Fitting a nanobody to pyrrolidone-carboxylate peptidase

This site on bacterial pyrrolidone-carboxylate peptidase posed a problem of mixed chemistry. Leucines and tyrosines lay along helices among glutamines, histidines and charged residues, beside a loop offering a glutamate and bare backbone. A binder had to cover the greasy parts while satisfying the polar groups it took out of water. All structures and outcomes here were computed, and none was measured.

The target sequence: MEILVTGFEPFGGETTNPSMELVKALEPQIGEAHIHTAILPVTASGGLQAALQAIEKIGPDAVVCVGQAGGRCAVTVERVAVNVDDFSIPDNEGQQPRNVPIVEGGPDAYLSTLPLEKMVEGMRGAGVPAAISNSAGTYVCNHVMYGVAHYLAQYKPTAKSGFIHIPYLPQQVLDKPDKPSMGLELALRGITAGLEVLAASK

The starting nanobody, numbered sequentially along its chain: ELQLVESGGGLVQAGGSLTVSCAASGRSFTIIDMGWSRQAPGKERELVAVIIRGIKIEYADTVKGRFTISRDNAKNTLYLQMNSLKPEDTAMYYCAAKVFRRPNKLYWGQGTQVTVSG

The two are predicted to dock like this:
Amino acid sequence: MEILVTGFEPFGGETTNPSMELVKALEPQIGEAHIHTAILPVTASGGLQAALQAIEKIGPDAVVCVGQAGGRCAVTVERVAVNVDDFSIPDNEGQQPRNVPIVEGGPDAYLSTLPLEKMVEGMRGAGVPAAISNSAGTYVCNHVMYGVAHYLAQYKPTAKSGFIHIPYLPQQVLDKPDKPSMGLELALRGITAGLEVLAASK
Amino acid sequence: ELQLVESGGGLVQAGGSLTVSCAASGRSFTIIDMGWSRQAPGKERELVAVIIRGIKIEYADTVKGRFTISRDNAKNTLYLQMNSLKPEDTAMYYCAAKVFRRPNKLYWGQGTQVTVSG
Repeated sequence: MEILVTGFEPFGGETTNPSMELVKALEPQIGEAHIHTAILPVTASGGLQAALQAIEKIGPDAVVCVGQAGGRCAVTVERVAVNVDDFSIPDNEGQQPRNVPIVEGGPDAYLSTLPLEKMVEGMRGAGVPAAISNSAGTYVCNHVMYGVAHYLAQYKPTAKSGFIHIPYLPQQVLDKPDKPSMGLELALRGITAGLEVLAASK
Repeated sequence: ELQLVESGGGLVQAGGSLTVSCAASGRSFTIIDMGWSRQAPGKERELVAVIIRGIKIEYADTVKGRFTISRDNAKNTLYLQMNSLKPEDTAMYYCAAKVFRRPNKLYWGQGTQVTVSG
């Protein structure tokens, strides 16, 4: 089973991104799966462009995009992506679309095709706080999740896709005492457990 | 909006070589397909070469083995290397792109003239 796992470069004035650090630390094989990785720009067009290029090059059976969700205290597996760009801050190229579709005339939403409940159970079984999230937001992460799902529906509908958000790293919140964080080792253990579940599914 | 600007056209002797380029600019676009078409005087526009979904390359039979299409994703620039040029390659060369956001629209550049003498 070939799995593409993506992370994101830093954004919003931050010097790091937990998803980038996590993806760099992933083992190249997890269970029966071969793991391929990519780091995506935090831009509406560039992030999706890079993800789609990796998909075409690798031909993966599953695509798991990983991103930062500041303010969350658990690893969260996203149920749904919505056909809306509504950026609360500019992306890394200064674009800030407000309440516009990602694909004109596309479906309103795509559900994740990852085994969400089993993945969360696997993460929790590994000692990692985890949950299903019912909103991936309307920023670059949702844009990439929606775009990947839409692309696969048209060009490789047998492939699975979804998105996982992870909290801030502790070093990102040293001066933000009311913001939750999760150590990289714990987030990595959670993502690895989730990928083991995905690799064991069909 | 996506803008496509071709350059590198000119006059070249038969048997010579020329590279034309197409710079894509604009924000909030993911380009799915990108390619070259040409139109000679009094003829219909014809597909020359295309990169489909970023990796599948197709050429018109009349240019296979002589022309090479490539794309620099970092610069958002499409290239057409034209070797062993013939007088019948004389045409206006147009860049075209299809973007993710607007799946039913093709974007076209203004074209660059290639003239092969001899």

At the start, CDR1 lay against target S45, L48 and Q49, CDR2 met E56, Y151 and Y155, and CDR3 reached from L52 to the loop around E104. Each mutant was made from the running best and compared with it.

T30S with F100M was predicted to bind the target more loosely. In CDR1, T30 had hydrogen-bonded to the target's S45 backbone and touched L48 and Q49, while F100 in CDR3 had nestled among target L48, L52, V103, G147 and H150. The mutant could not be placed reliably. Losing either the methyl group or the aromatic ring may have cost packing.

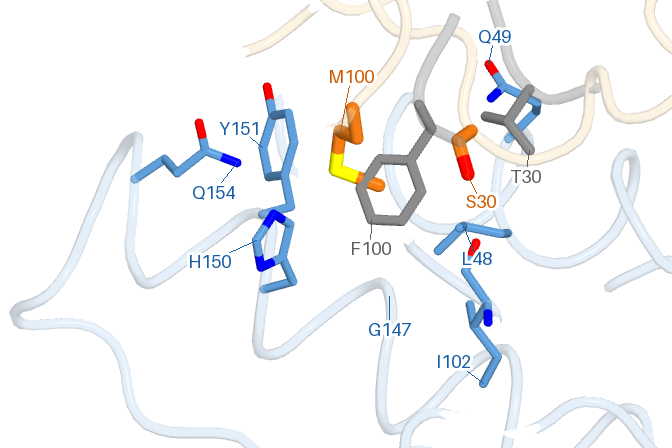
T30S and F100M near target L48, Q49, H150 and Y151, with old side chains gray, new ones orange and target residues blue. Dashes in these pictures mark polar contacts in a single prediction; some don't hold up in repeat predictions, and the text doesn't count them.

For I55H, the bottom line was poorer predicted binding. The CDR2 isoleucine had rested against target E56, and the histidine version found no dependable pose. A polar ring was perhaps a poor substitute for aliphatic packing, even beside an acid.

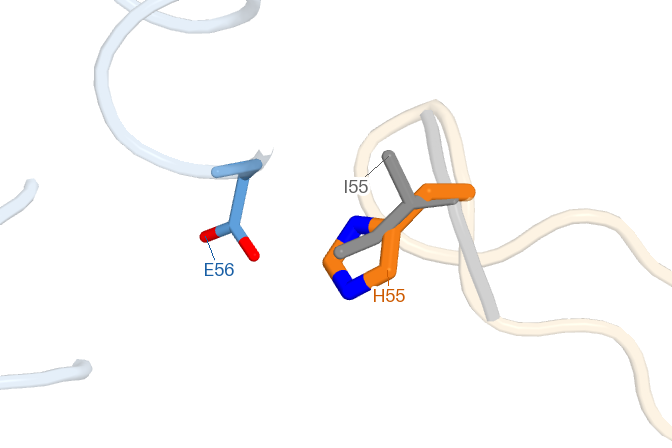
I55H beside target E56.

I32W with F100I was modelled as an affinity-reducing change. I32 in CDR1 had only grazed target L52 and Y151, near the hydrophobic patch covered by binder F100. The mutant's position was uncertain, so crowding by tryptophan and a poor fit of the branched isoleucine both remained possible.

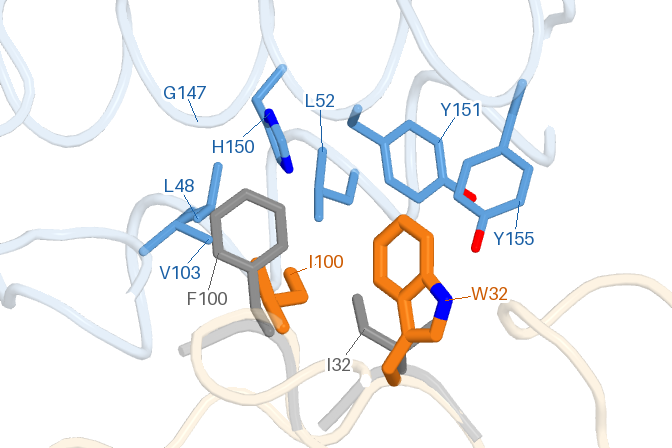
I32W and F100I laid onto the earlier pose, with target L48, L52, V103 and Y151.

The computed call on R27N with F29S was unfavorable. In CDR1, R27 had hydrogen-bonded to the target's E93 backbone and lain against Q95, and the F29 backbone had bonded to target S45. No trustworthy pose emerged. Asparagine may have lacked the reach of arginine, though the swaps were not separated.

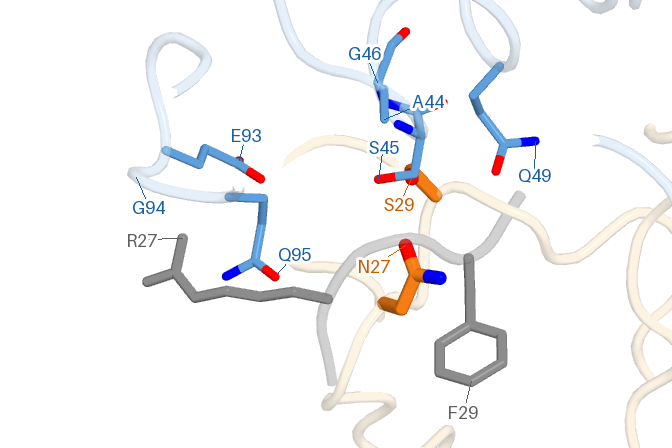
R27N and F29S laid onto the earlier pose, near target S45, E93 and Q95.

S28V, G54V and F100L together gave a large predicted improvement and became the running best. In CDR2, G54 had made no lasting contact, whereas V54 lay against target L52, Q53 and Y151. V28 in CDR1 skimmed target S45 and Q95 as serine had, and L100 kept only target V103 of the phenylalanine's partners. Binder I55 also reached target K57, while R53 lost its packing against target Y151. The new hydrophobic cover from V54 was an attractive explanation, but no swap was tested alone.

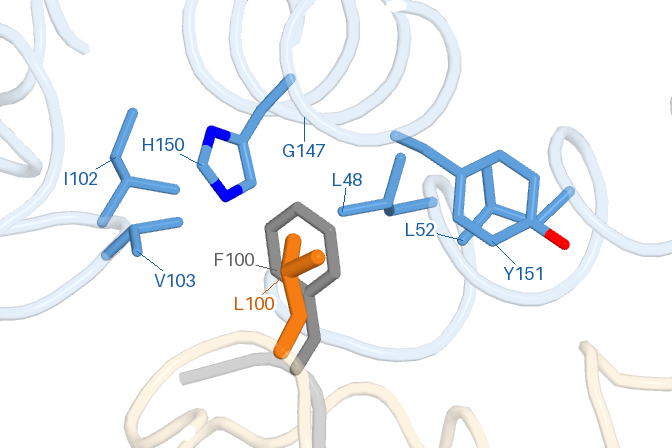
F100L among target L48, L52, V103 and H150.

With R27V, L100W and R101T, the nanobody was predicted to bind far more loosely. R27 had by now only brushed target Q95, but in CDR3, L100 had touched target V103 and R101 had paired backbone to backbone with E104. The mutant had no settled pose, possibly because a bulky indole and a branched threonine disturbed that loop.

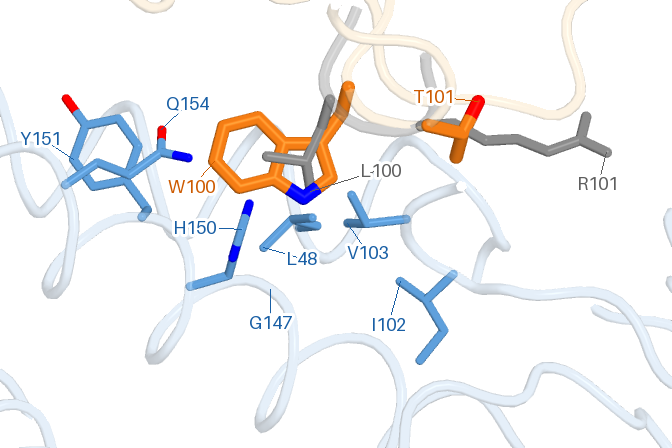
L100W and R101T near target V103, H150 and Y151.

I32Y came down to much poorer predicted binding. In the running best, I32 sat against target Y151 and Y155, and the tyrosine mutant could not be positioned with confidence. This single swap suggested that the space beside those rings suited a compact aliphatic group better than a long phenol.

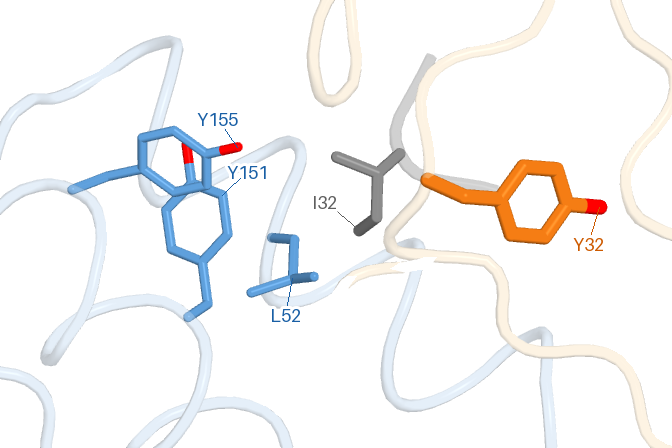
I32Y beside target L52, Y151 and Y155.

R27L, T30W and V54I together reduced the modelled affinity. L27 lost the arginine's faint touch on target Q95. W30 kept target L48 and reached I102 and H143, but gave up Q49 and the S45 hydrogen bond, while I54 retained only target L52. Binder I31 lost its bond to target Q49, and CDR3 traded target V103 for H150, Y151 and the I102 backbone. The added bulk apparently did not repay the lost CDR1 hydrogen bonds.

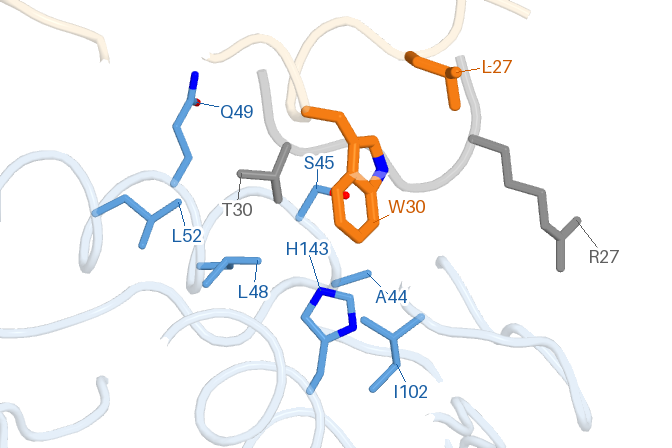
T30W and R27L with target S45, L48, I102 and H143.

For R102I the computed call was favorable, and it was carried forward. This CDR3 arginine had formed a salt bridge with target E104. Isoleucine still leaned on that glutamate, and binder L100 gained contact with target H150. An exposed salt bridge often earns little after the cost of shedding water and ordering a long side chain, which may explain why this one was dispensable.

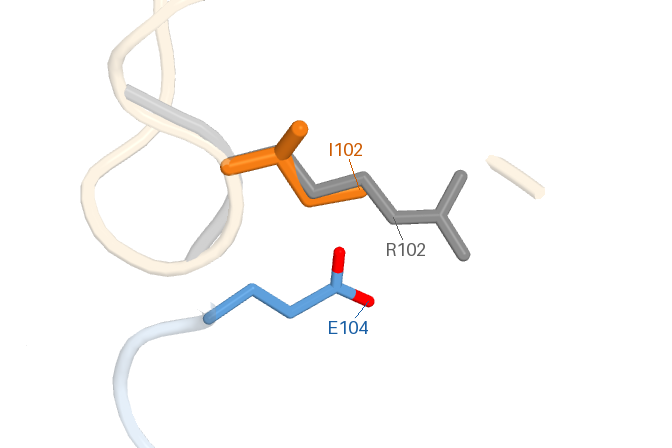
R102I against target E104.

R27K, R53L and R101G brought a steep predicted decline from the running best. R27 had been marginal, but R53 in CDR2 had formed a salt bridge with target E56 and a hydrogen bond to the Y155 backbone. R101 had engaged the target's P101 backbone and both the backbone and carboxylate of E104. No reliable pose remained, plausibly because polar links were removed and glycine loosened CDR3.

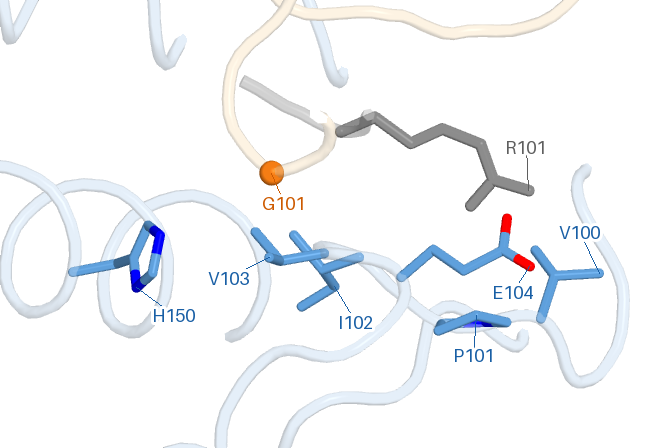
R101G near target P101, V103 and E104.

I55V was predicted to loosen binding. Valine touched the same target residues as isoleucine, Q53, E56 and K57, so the contacts did not explain the result. The shorter side chain may simply have covered them less well.

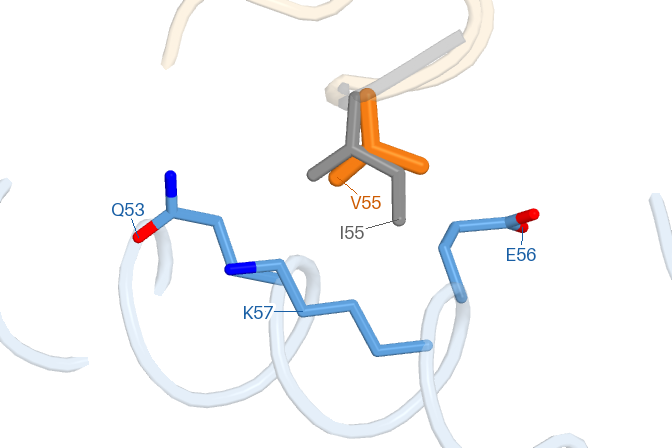
I55V against target Q53, E56 and K57.

The upshot of F29L, T30L and I102L was much poorer predicted binding. L29 settled against target A44, S45 and H143, where phenylalanine had made only glancing contact. L30 kept target L48 and reached V103 but lost the S45 hydrogen bond, and L102 left target E104 for G105, G106 and H150. The pose shifted, and binder R101 lost its hydrogen bonds to the target's P101 and E104 backbone. New greasy contacts seemed a poor exchange for those bonds.

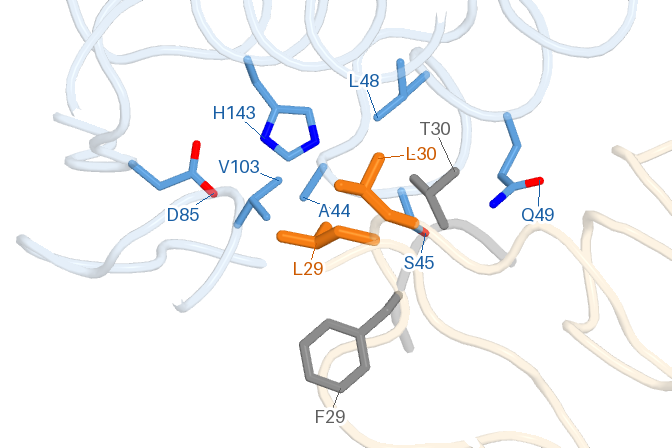
T30L and F29L near target A44, S45, L48, V103 and H143.

I31L was an affinity-reducing change in the modelled complex. Either residue at this CDR1 position bonded through its backbone to target Q49. Binder V28 and V54 gained contact with target A44 and E56, respectively, but T30 lost its bond to the target's S45 backbone. The altered branching may have nudged the loop.

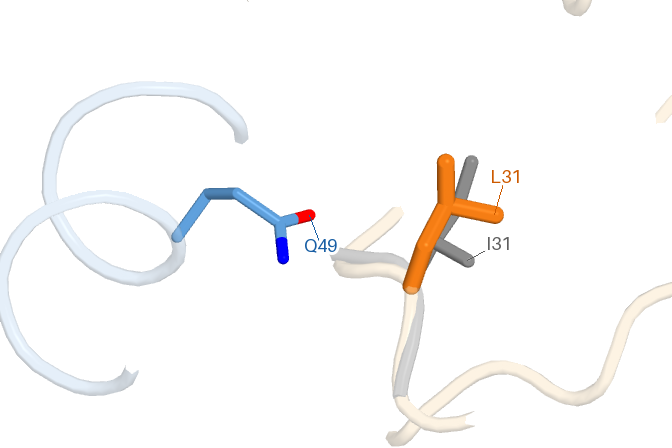
I31L beside target Q49.

The prediction for I31K with L100R was strongly unfavorable. I31 had supplied the backbone bond to target Q49, and L100 had lain against target V103 and H150. The mutant had no convincing placement. Bringing positive charges toward a largely hydrophobic patch probably carried a desolvation cost.

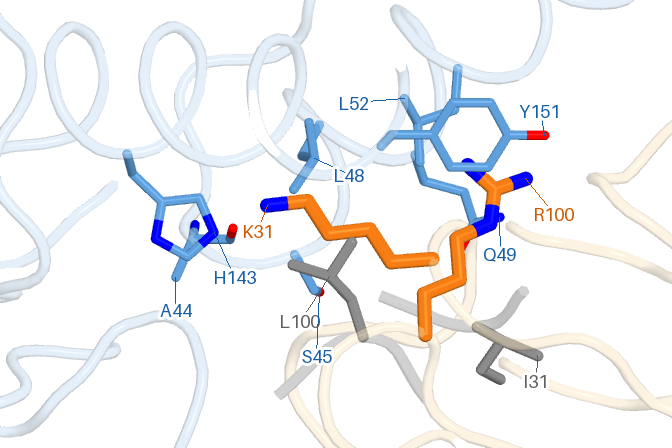
I31K and L100R laid onto the earlier pose, among target L48, Q49, L52 and Y151.

F29S with R101D was a predicted improvement, and both swaps joined the running best. F29 had hardly met target S45 and Q49. In a shifted pose, S29 sat against S45 and hydrogen-bonded to target H143 and, through its backbone, to Q49. D101 gave up the arginine's salt bridge and its bond to target P101, yet still touched target E104 and bonded to its backbone. New hydrogen bonds joined binder R27 to the target's I102 backbone and the L100 backbone to target H150. Meanwhile T30 lost its contacts, and R53 came near the like charge of target K156. The reorganized hydrogen bonds presumably outweighed those costs. F29S had fared worse alongside R27N on the starting design, so its value may have depended on context.

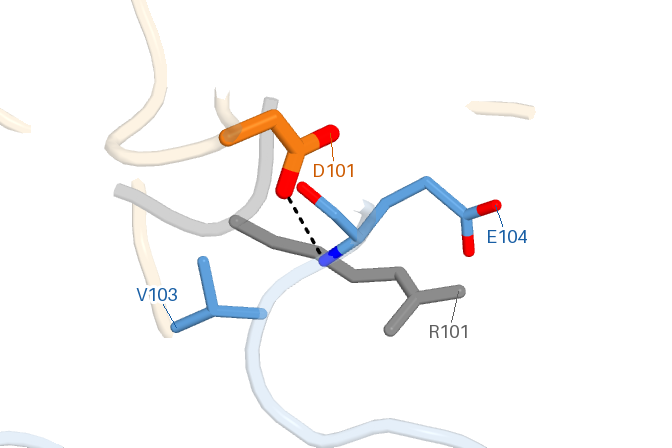
R101D with target V103 and E104, the old binder laid onto the new pose.

V54L was predicted to bind about like the running best, so valine stayed. Leucine kept target L52 and Q53 but lost E56, and binder R53 was no longer close to target K156. A small loss of packing and a small relief of repulsion may have cancelled.

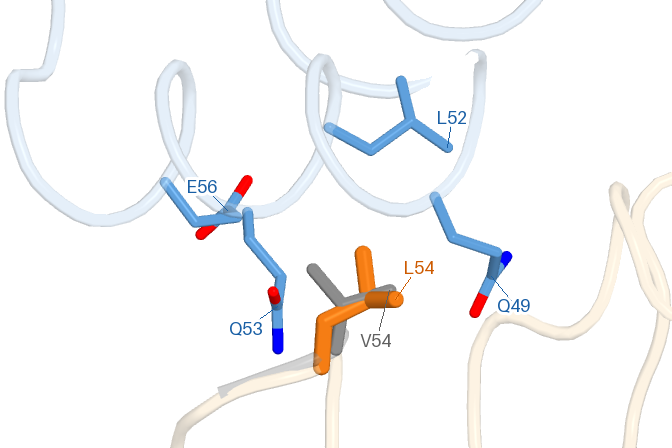
V54L near target L52, Q53 and E56.

R53Y, L100K and D101P ended in far poorer predicted binding. R53 had paired with target E56, bonded to Y151 and rested on Y155. L100 had lain against target H150 and Y151, and D101 had held the target's E104 backbone. With no secure pose to inspect, the lost salt bridge, the charged lysine and proline's backbone constraint were all plausible causes.

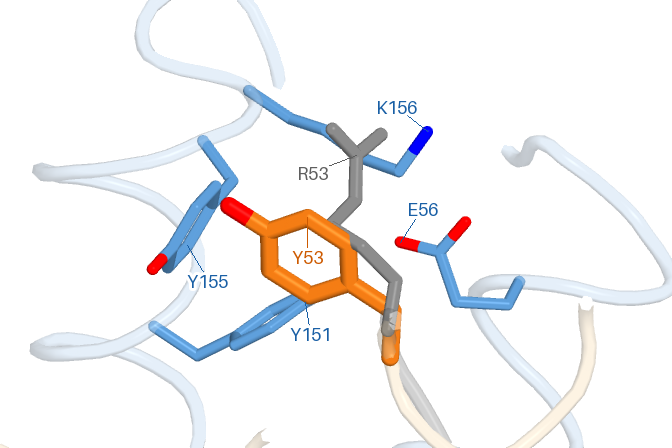
R53Y laid onto the earlier pose, with target E56, Y151, Y155 and K156.

On S29G, K98R and L100V, the computed verdict was strongly unfavorable. K98 in CDR3 had only brushed target Y155, whereas S29 had bonded to target Q49 and H143, and L100 had engaged target H150 and Y151. The mutant's pose was unresolved. Glycine removed a hydroxyl and valine shortened the hydrophobic reach, and either might have mattered.

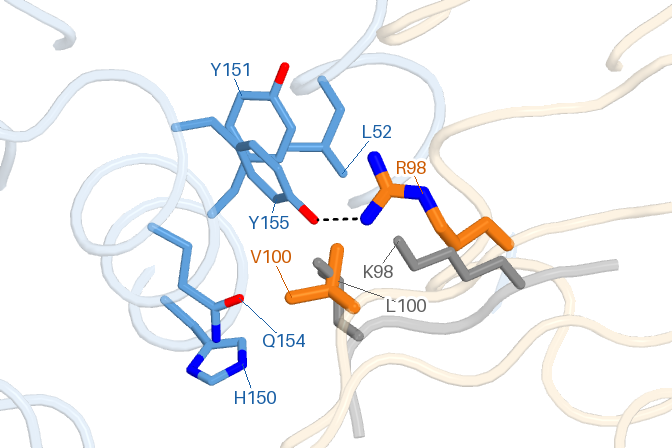
L100V and K98R near target H150, Y151 and Y155.

The best design overall carried S28V, F29S, G54V, F100L, R101D and R102I. It was predicted to bind far better than the start, with a confidently modelled interface.

Its sequence: ELQLVESGGGLVQAGGSLTVSCAASGRVSTIIDMGWSRQAPGKERELVAVIIRVIKIEYADTVKGRFTISRDNAKNTLYLQMNSLKPEDTAMYYCAAKVLDIPNKLYWGQGTQVTVSG

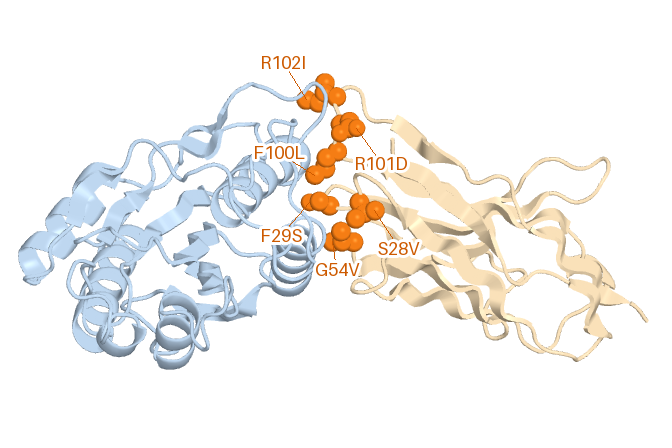
The whole final complex, with the target pale blue, the binder pale orange and side chains that differ from the start as orange spheres.

Against this target, the predictions favored medium-sized aliphatic side chains over the helices: binder I32 against target Y151 and Y155, V54 or a leucine against L52 and Q53, I55 along Q53, E56 and K57, and L100 against H150 and Y151. At the target's E104 loop they preferred isoleucine to arginine at binder position 102. Single swaps supported the choices at 31, 32, 55 and 102, whereas the gains involving 28, 29, 54, 100 and 101 came only in combinations.

Around that packing, the favored design placed polar links: a small S29 to target H143, R53 to target E56, framework R71 and the backbones of S29 and I31 to target Q49, and R27, D101 and the binder's I102 backbone to the main chain of the target's E104 loop. The predictions argued against rings at binder 32 and 55, trimming I55 or rebranching I31. Less directly, they argued against charge at 100, removing R53, glycine or proline at 101, and hydrophobic bulk gained at the expense of backbone hydrogen bonds.